The target is the Ig-like C1-type domain of mouse Selection and upkeep of intraepithelial T-cells protein 6.

Target sequence: ATSSDIQILMHPPNSTGVRLECHSGGWFPQPHMEWRDSKGEYIPATSKSHSQDENEFFNMTMDLFIKSNSYWSAACYIQNFVTHQEESIS

Starting minibinder: MASKSRRRLPPSKIISELTLSEEDGRLYARHIVTLEDEGVSWESDIPVDGSDITFRLDSKRPLTVTSNGRTYPARRLSQ

Co-folded model of the target and the binder:
């Protein structure tokens, strides 16, 4: 992809926790996407989905619900498919 | 136009980290987005006021952060 973007949406925290959305578009082919904590360790996403626009670029969406409305850290990692596969094989 | 110059390729890996913290009884959302291929990061730190907060990076324009209809500046972190 020649024009990738990323957006994180944080919904207002409440007594049950906070909901995050990570959106990223302009990818081809479909990228690898995951949540990780501040130590770099995987956090299971609440949901993941994708769509393709009229130019066949992938638009990724991934949600996470955090059961804490105070301190937390979460990172949305998005990686090109080719580069991710190379890291997995080696 | 020279074709060799330093080319801005789309990043192969983007890391967008969000941290919620409290200081003096107020919640703050700190966002750091890293474009790993470029070795550059951008930071925003804004108060949480009960509205949705959107942190947006578009490779075609400056980083923007929007909350409650207001736009906050982001600053580039040195590398």
């Amino acid at each position: 992809a020649t024009s990738s973007d990323i957006q994180i949406l944080m919904h207002p925290p409440n007594s049950t926790g906070v909901r995050l959305e990570c959106h990223s578009g302009g990818w081809f082919p479909q990228p690898h996407m995951e949540w990780r904590d501040s130590k770099g360790e995987y956090i299971p996403a609440t949901s993941k989905s994708h769509s393709q626009d009229e130019n066949e670029f992938f638009n990724m969406t991934m949600d996470l619900f955090i059961k804490s409305n105070s301190y937390w850290s979460a990172a949305c990692y998005i990686q090109n498919f080719v580069t991710h596969q190379e890291e997995s094989i080696s | 136009m020279a074709s060799k110059s330093r080319r801005r390729l789309p990043p192969s890996k983007i890391i967008s980290e969000l941290t919620l913290s409290e200081e003096d009884g107020r919640l703050y959302a700190r966002h750091i987005v890293t474009l790993e291929d470029e070795g550059v990061s951008w930071e925003s730190d804004i108060p949480v006021d009960g509205s949705d907060i959107t942190f947006r990076l578009d490779s075609k324009r400056p980083l923007t952060v929007t909350s409650n209809g207001r736009t906050y500046p982001a600053r580039r972190l040195s590398q």

All structures and binding outcomes here are computational predictions, and none has been measured.

Does I46->A make this a better binder?

Result: No, predicted binding is about the same. Position 46 lies in the binder's third strand, where neither isoleucine nor alanine keeps a steady contact with the target, which may be why trimming it matters little. The starting sequence remains the working design.

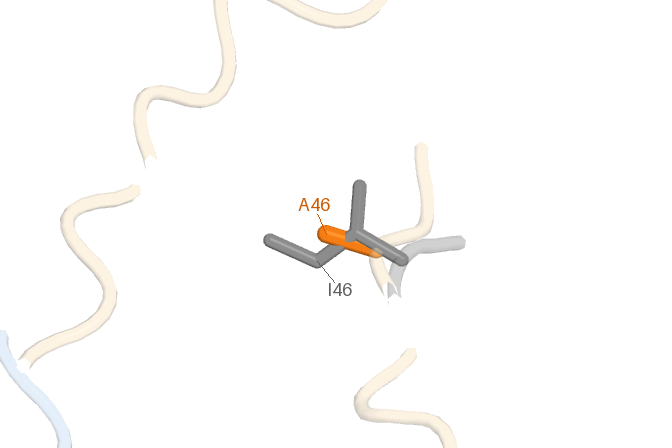
I46->A, with the old side chain gray and the new one orange; target residues, blue in other close-ups, are too distant to be drawn. The close-ups each come from a single predicted structure, whose polar contacts are dashed; only those that persist from model to model count as bonds in the text.

Is complex formation favoured or disfavoured by S12->V/S16->V/E17->K/F55->V?

Result: Strongly disfavoured in the prediction, so the set is dropped. The new valines keep their backbone hydrogen bonds to target N80, C76 and I8. Along the binder's first strand, however, positions 17 and 19 lose their hydrogen bonds to target S73, and L18 comes away from target W72. This strand may sit less well, though no single change can be blamed.

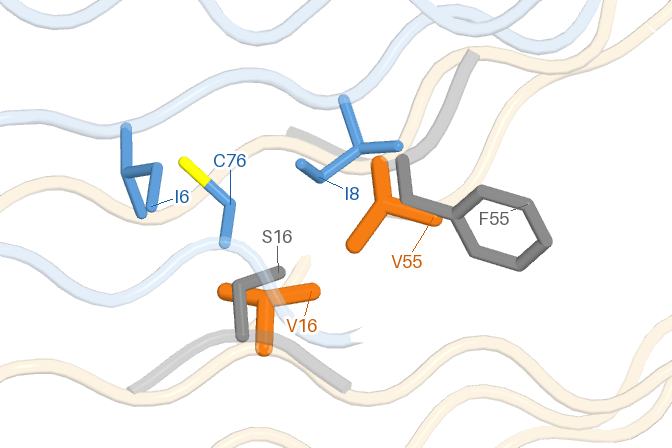
S16->V and F55->V beside target I6, I8 and C76.

If D52->P went into the binder, would the complex be more or less stable?

Result: About equally stable, as modelled. In this binder loop, aspartate rests against target L9, while proline meets target P12 instead. It looks like an even trade, and the change is not kept.

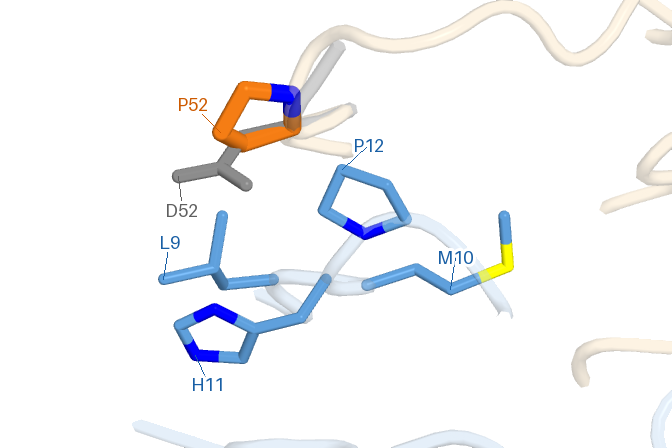
D52->P with target L9, M10, H11 and P12.

Could R56->V cost the binder some of its grip?

Result: Probably, as the predicted grip appears to loosen. From the binder's fourth strand, arginine hydrogen bonds to target Q7. Valine still touches Q7, but its side chain cannot form that bond, and binder S59 also loses its backbone pairing with target S4. A long polar side chain may suit this spot better, and R56 stays.

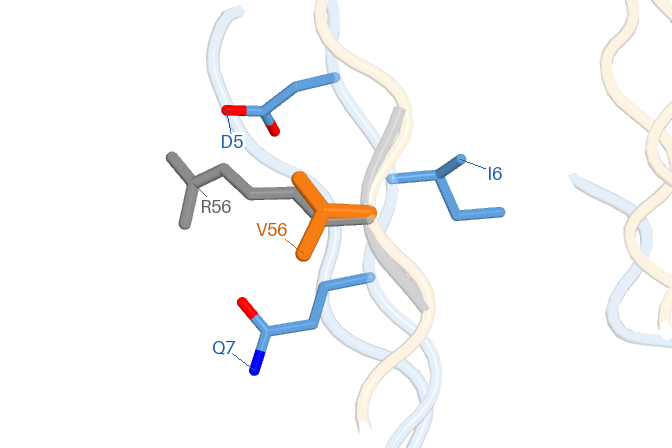
R56->V near target D5, I6 and Q7.

Does binding survive S3->K/D52->P intact?

Result: Yes, it is predicted to be essentially unchanged. Binder loop position 3 has no lasting target contact as serine or lysine, and proline at 52 again exchanges target L9 for P12. Neither change is carried forward.

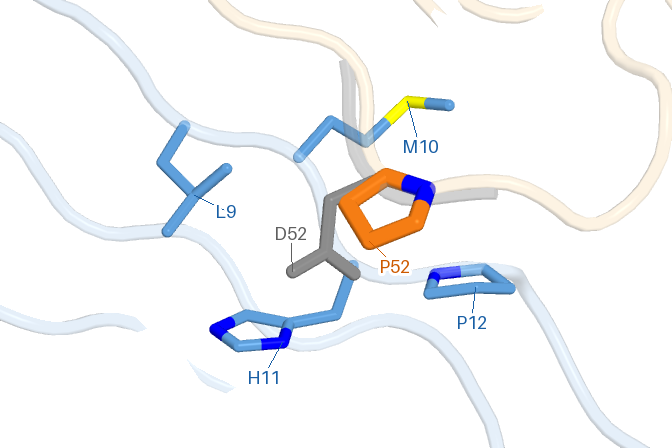
D52->P alongside target residues L9 to P12.

Does L18->H improve the binder?

Result: No, it is predicted to bind worse. Leucine in the first strand lies against target M10 and W72. Histidine keeps W72 and the backbone bond to target A74, but touches I8 in place of M10, while binder E17 and T19 lose their hydrogen bonds to target S73. A polar ring is probably a poor match for this greasy patch, so leucine stays.

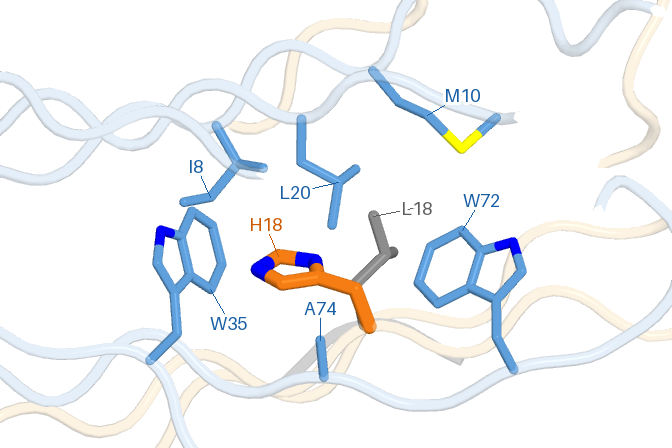
L18->H among target I8, M10, L20, W35, W72 and A74.

Would S16->Y/D52->I/F55->L/L57->D favour or disfavour the complex?

Result: The prediction heavily disfavours it, and the set is discarded. The binder cannot be placed reliably, so its new contacts are unknown. Beforehand, binder S16 sits against target I6 and I8, and binder L57 against I6. Tyrosine could crowd that space and aspartate would bring charge to a hydrophobic contact, but neither is tested alone.

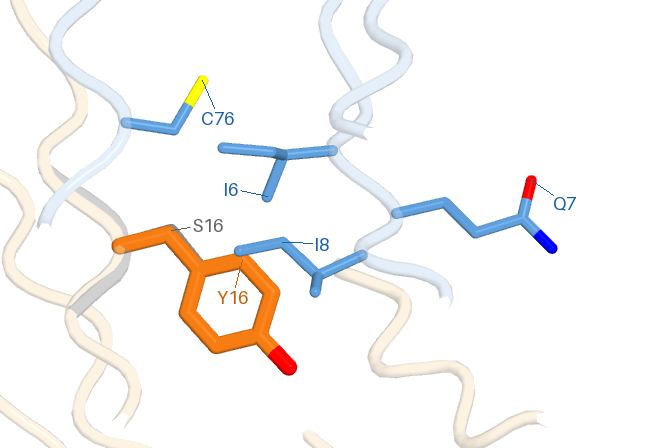
S16->Y with target I6, Q7, I8 and C76.

With L20->V in the binder, is the complex more or less stable?

Result: Its computed stability is about the same. This first-strand valine loses leucine's contact with target S70, but still reaches M10 and W72 and adds a backbone bond to Y71. A smaller hydrophobic side chain seems sufficient here. The working design is still the starting sequence.

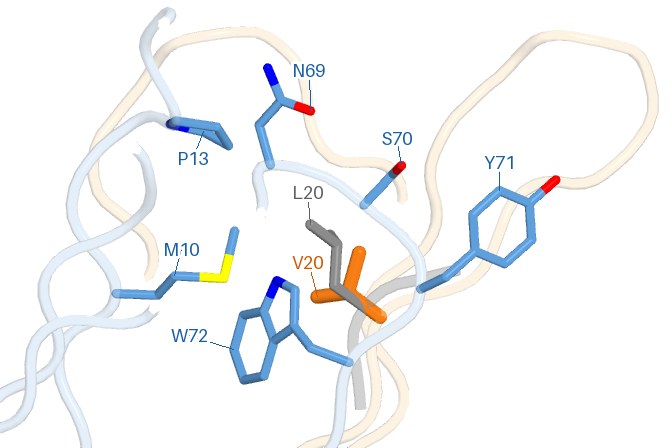
Binder L20->V beside target M10, S70, Y71 and W72.

Could P11->A/Y28->F/D52->P/T54->V loosen the binder's hold?

Result: No, the predicted hold tightens, and this becomes the working design. Binder A11 and F28 make no steady target contact. P52 meets target P12, and V54 in the fourth strand lies against target Q7 as threonine did, with a methyl replacing the hydroxyl. Proline can stiffen a loop and valine suits a strand, but D52->P alone made no difference earlier, and the contacts do not reveal the source of the gain.

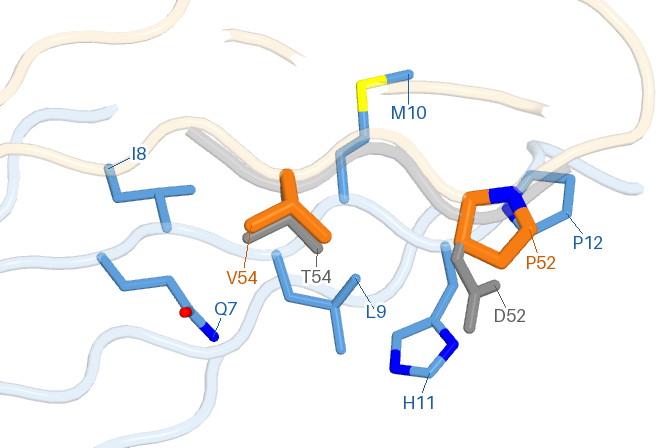
D52->P and T54->V along target residues Q7 to P12.

Does binding come through H31->N intact?

Result: Yes, and it is predicted to improve, so N31 joins the working design. Both histidine and asparagine only graze target I8 from the binder's second strand, so direct contact explains little. Nearby, binder S16 gains contact with target I6, and binder L18 with target I8. The smaller residue may let those neighbours settle against the target.

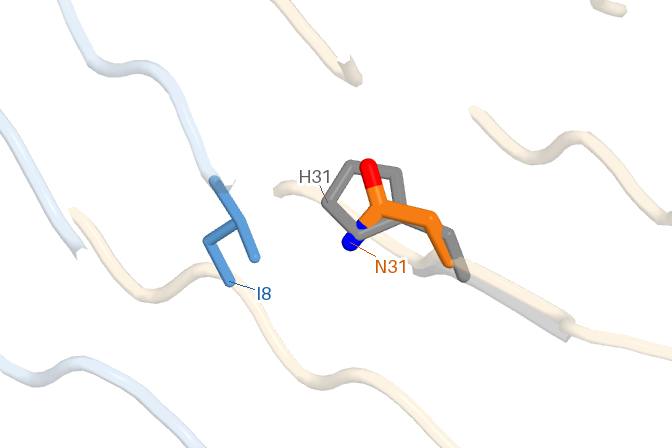
H31->N near target I8.

Does T19->M make for a better binder?

Result: No, modelled binding is much the same, and threonine stays. Methionine keeps this first-strand position against target Y71 and S73, but lacks the hydroxyl that bonds to S73. Binder E17 loses its S73 bond too, which suggests that these hydrogen bonds are dispensable in this setting.

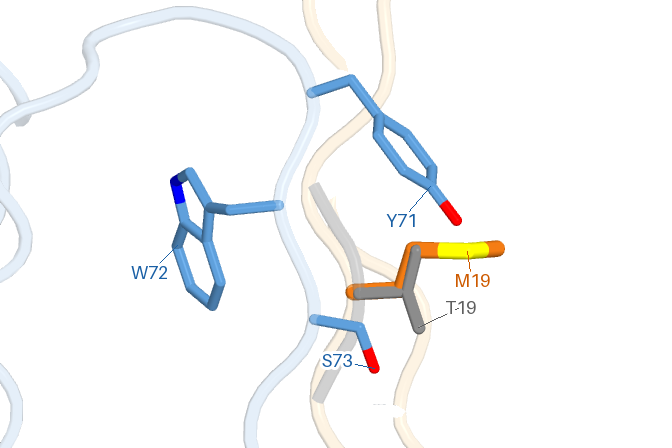
T19->M with target Y71, W72 and S73.

Is complex formation helped or hindered by R8->N/K13->R/S16->A/T19->S?

Result: It is predicted to be greatly hindered, and the set is dropped. Binder N8 has no steady target contact, R13 gains a hydrogen bond to target Y77 and a salt bridge to E87, and A16 keeps serine's contacts. Meanwhile, binder position 19 loses target Y71 and its bond to S73, binder L18 leaves target I8, and binder R56 loses its salt bridge to target D5. The cause is unresolved, though this is another large loss in a set that replaces S16.

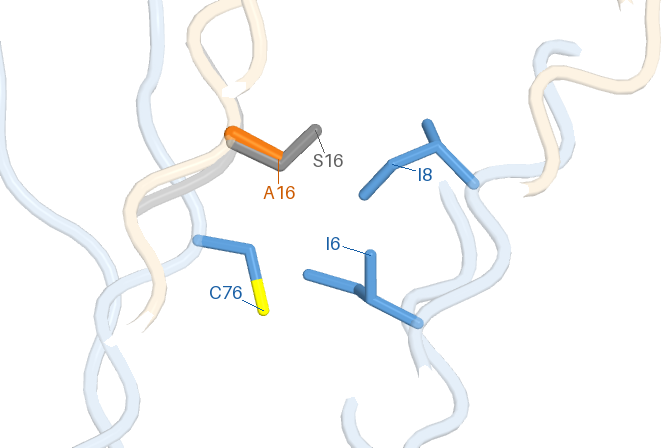
S16->A beside target I6, I8 and C76.

Would P10->Y/K13->F/I14->Y/I53->A leave the complex more or less stable?

Result: About equally stable, by prediction. Binder Y10 reaches from its loop to target V82, H84 and I89. In the first strand, F13 covers target Y77 and Q79 as lysine did, while Y14 keeps target I6 and W27 and adds contacts including a hydrogen bond to the S4 backbone. Binder A53 retains its backbone bond to target M10. Losses elsewhere, such as binder L18 leaving target L20, may offset the additions, and nothing is kept.

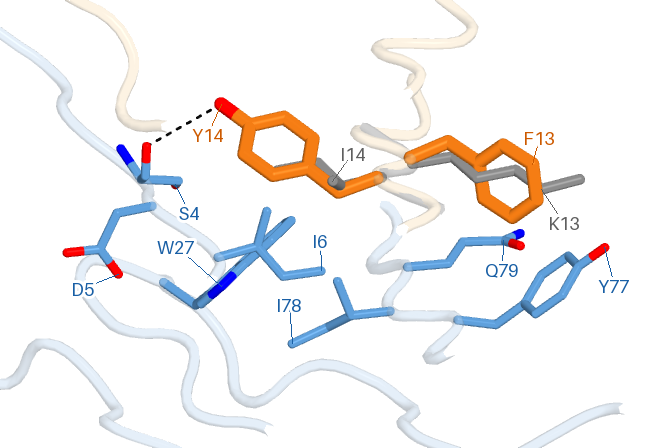
I14->Y and K13->F with target S4, I6, W27, Y77 and Q79.

Could A2->N/I15->K/L27->H/D58->Y cost the binder any grip?

Result: No, the expected grip stays as before. Binder K15 still lies on target Y77 and adds A75, plausibly through lysine's hydrocarbon stem. Binder H27 bonds to the backbone of target N69, Y58 touches target D5 as aspartate did, and N2 finds no steady partner. Against this, the salt bridge from binder R56 to target D5 disappears. The working design is unchanged.

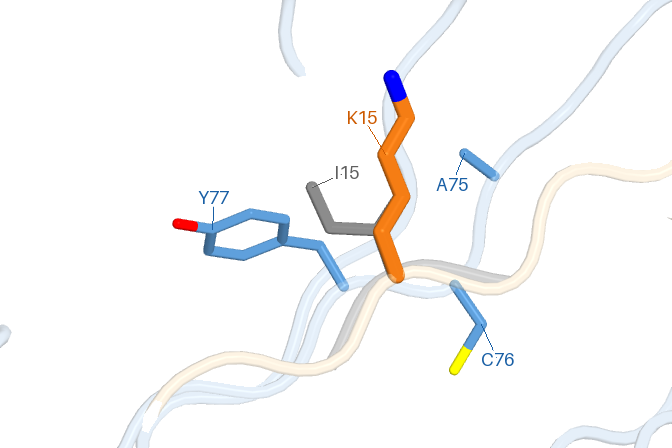
I15->K near target A75, C76 and Y77.

Does binding survive V48->I intact?

Result: Yes, predicted binding holds level. Valine in this binder loop touches target M10 and P13, whereas isoleucine touches only M10. The extra carbon brings no evident benefit, so valine remains.

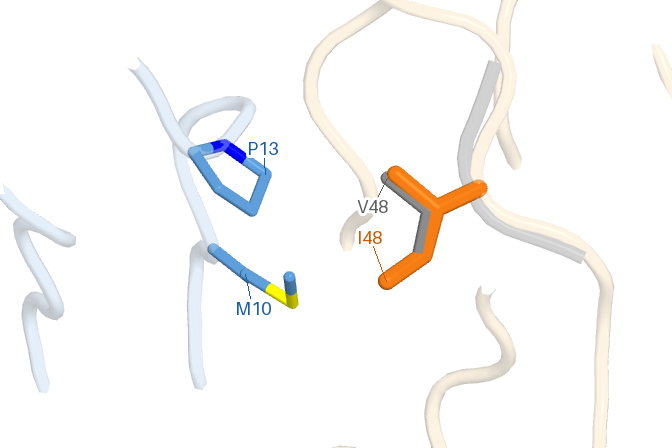
V48->I beside target M10 and P13.

Is the binder any better with L18->W?

Result: No, it is predicted to be far worse. Leucine fits among target I8, M10, L20 and W72. Tryptophan picks up target L9 but loses W72, and the binder shifts position, with its S16 leaving target I6 and its T19 leaving target Y71. Together with the histidine result, this suggests that the site needs a suitable shape as well as hydrophobicity. Leucine is retained.

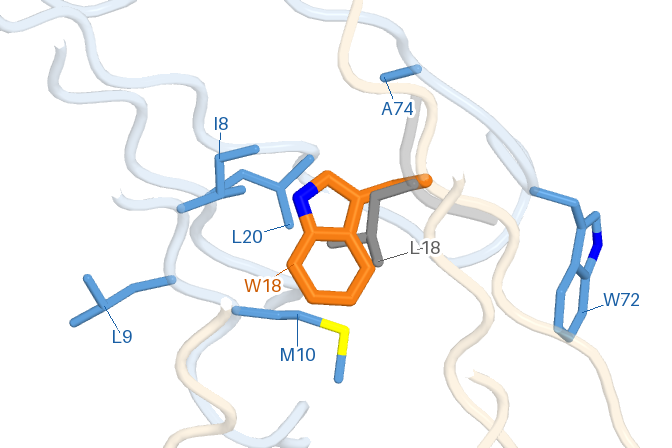
L18->W among target I8, L9, M10, L20, W72 and A74.

Is the complex favoured or disfavoured by E17->K/A74->G?

Result: Favoured in the prediction, and both changes enter the working design. Binder K17 stays against target A75 but gives up glutamate's hydrogen bond to S73, while binder S21 gains contact with target Y71. Binder position 74, in a loop, has no steady target contact either way. The charge reversal or a more flexible loop could contribute, but the contacts do not settle it. E17->K also appeared in a set that fared badly, which shows how risky it is to judge a change by its group.

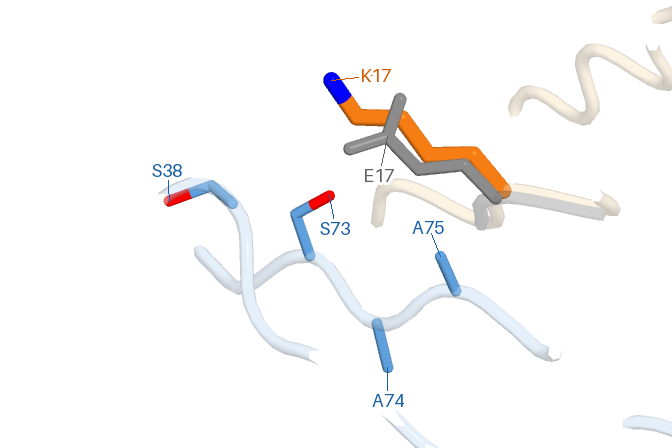
E17->K with target S38, S73, A74 and A75.

If L63->F went in, would the complex gain or lose stability?

Result: Neither, as modelled stability is about equal. This binder loop position makes no lasting contact with the target as leucine or phenylalanine. Binder R8 picks up target A1 and T2 without apparent benefit, and the change is left out.

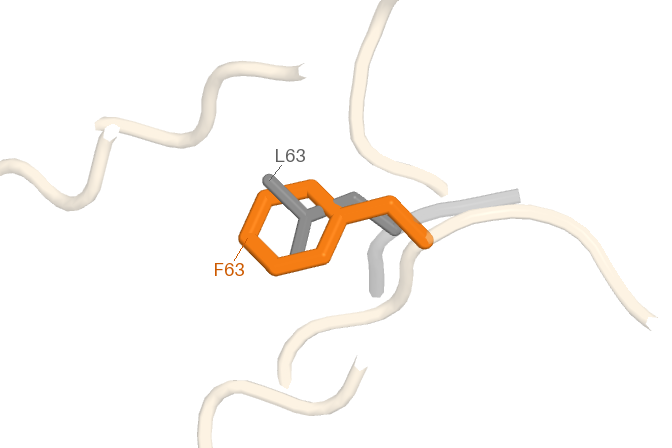
L63->F, with no target residue near enough to be drawn.

Could S51->W/V54->W weaken the binder's grip?

Result: No, the computed grip is much as before. Binder W51 only brushes target M10 and P12 from its loop, as serine did. W54 keeps target Q7 and extends to L9, while binder R56 loses its salt bridge to target D5. There seems to be room for large rings here but little reward, so neither is kept.

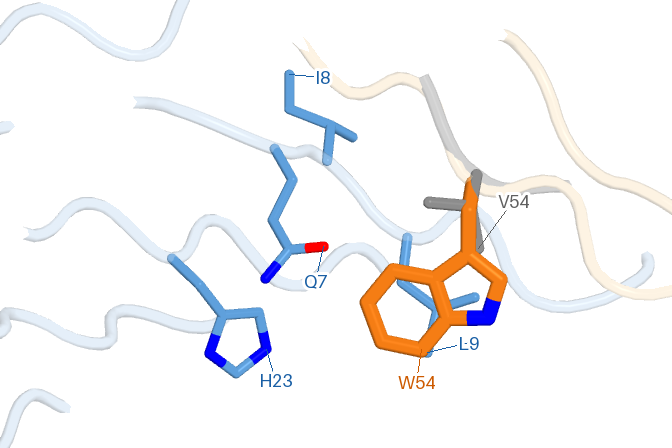
V54->W alongside target Q7, I8, L9 and H23.

The best design overall carries P11->A/E17->K/Y28->F/H31->N/D52->P/T54->V/A74->G. It is predicted to bind far better than the start, with a confidently modelled interface.

Final sequence: MASKSRRRLPASKIISKLTLSEEDGRLFARNIVTLEDEGVSWESDIPVDGSPIVFRLDSKRPLTVTSNGRTYPGRRLSQ

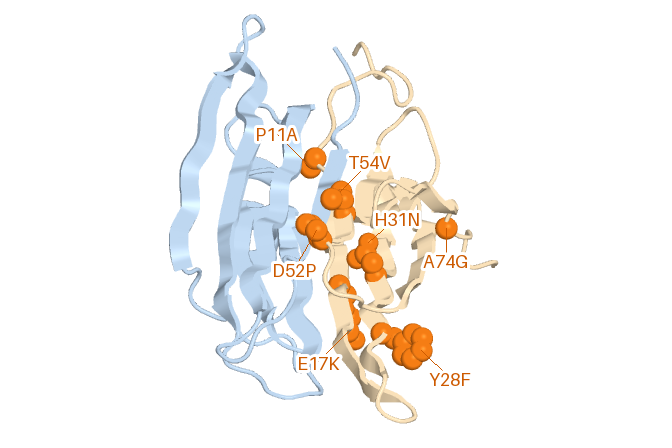
The whole final complex, with the target pale blue, the binder pale orange and the side chains that differ from the start as orange spheres.

So what does this target want from a binder? The predictions favour backbone pairing along two of its strands. Binder positions 12, 14, 16, 18 and 20 hydrogen bond to target N80, I78, C76, A74 and W72, while binder 53, 55 and 57 pair with target M10, I8 and I6. Side chains then cover the hydrophobic surface around target I6, I8, M10 and W72.

The clearest preference is for leucine at binder 18, where both a polar ring and a bulky one are predicted to weaken binding. Position 20 accepts leucine or valine, 48 accepts valine or isoleucine, and 14 covers target I6 and W27 as isoleucine or, within one neutral set, tyrosine. Serine is the cautious choice at 16: every set replacing it fares far worse, although no step isolates it. Just off the interface, asparagine is favoured over histidine at 31.

Around this core, the predictions probably favour keeping binder R56, which reaches target D5 and Q7. Binder K17, P52 and V54 belong to improving combinations, without individual credit. Extra bulk at 51, 54 or 63 brings no predicted gain, so the designs most favoured here preserve the strand pairing and avoid crowding or adding polarity at L18.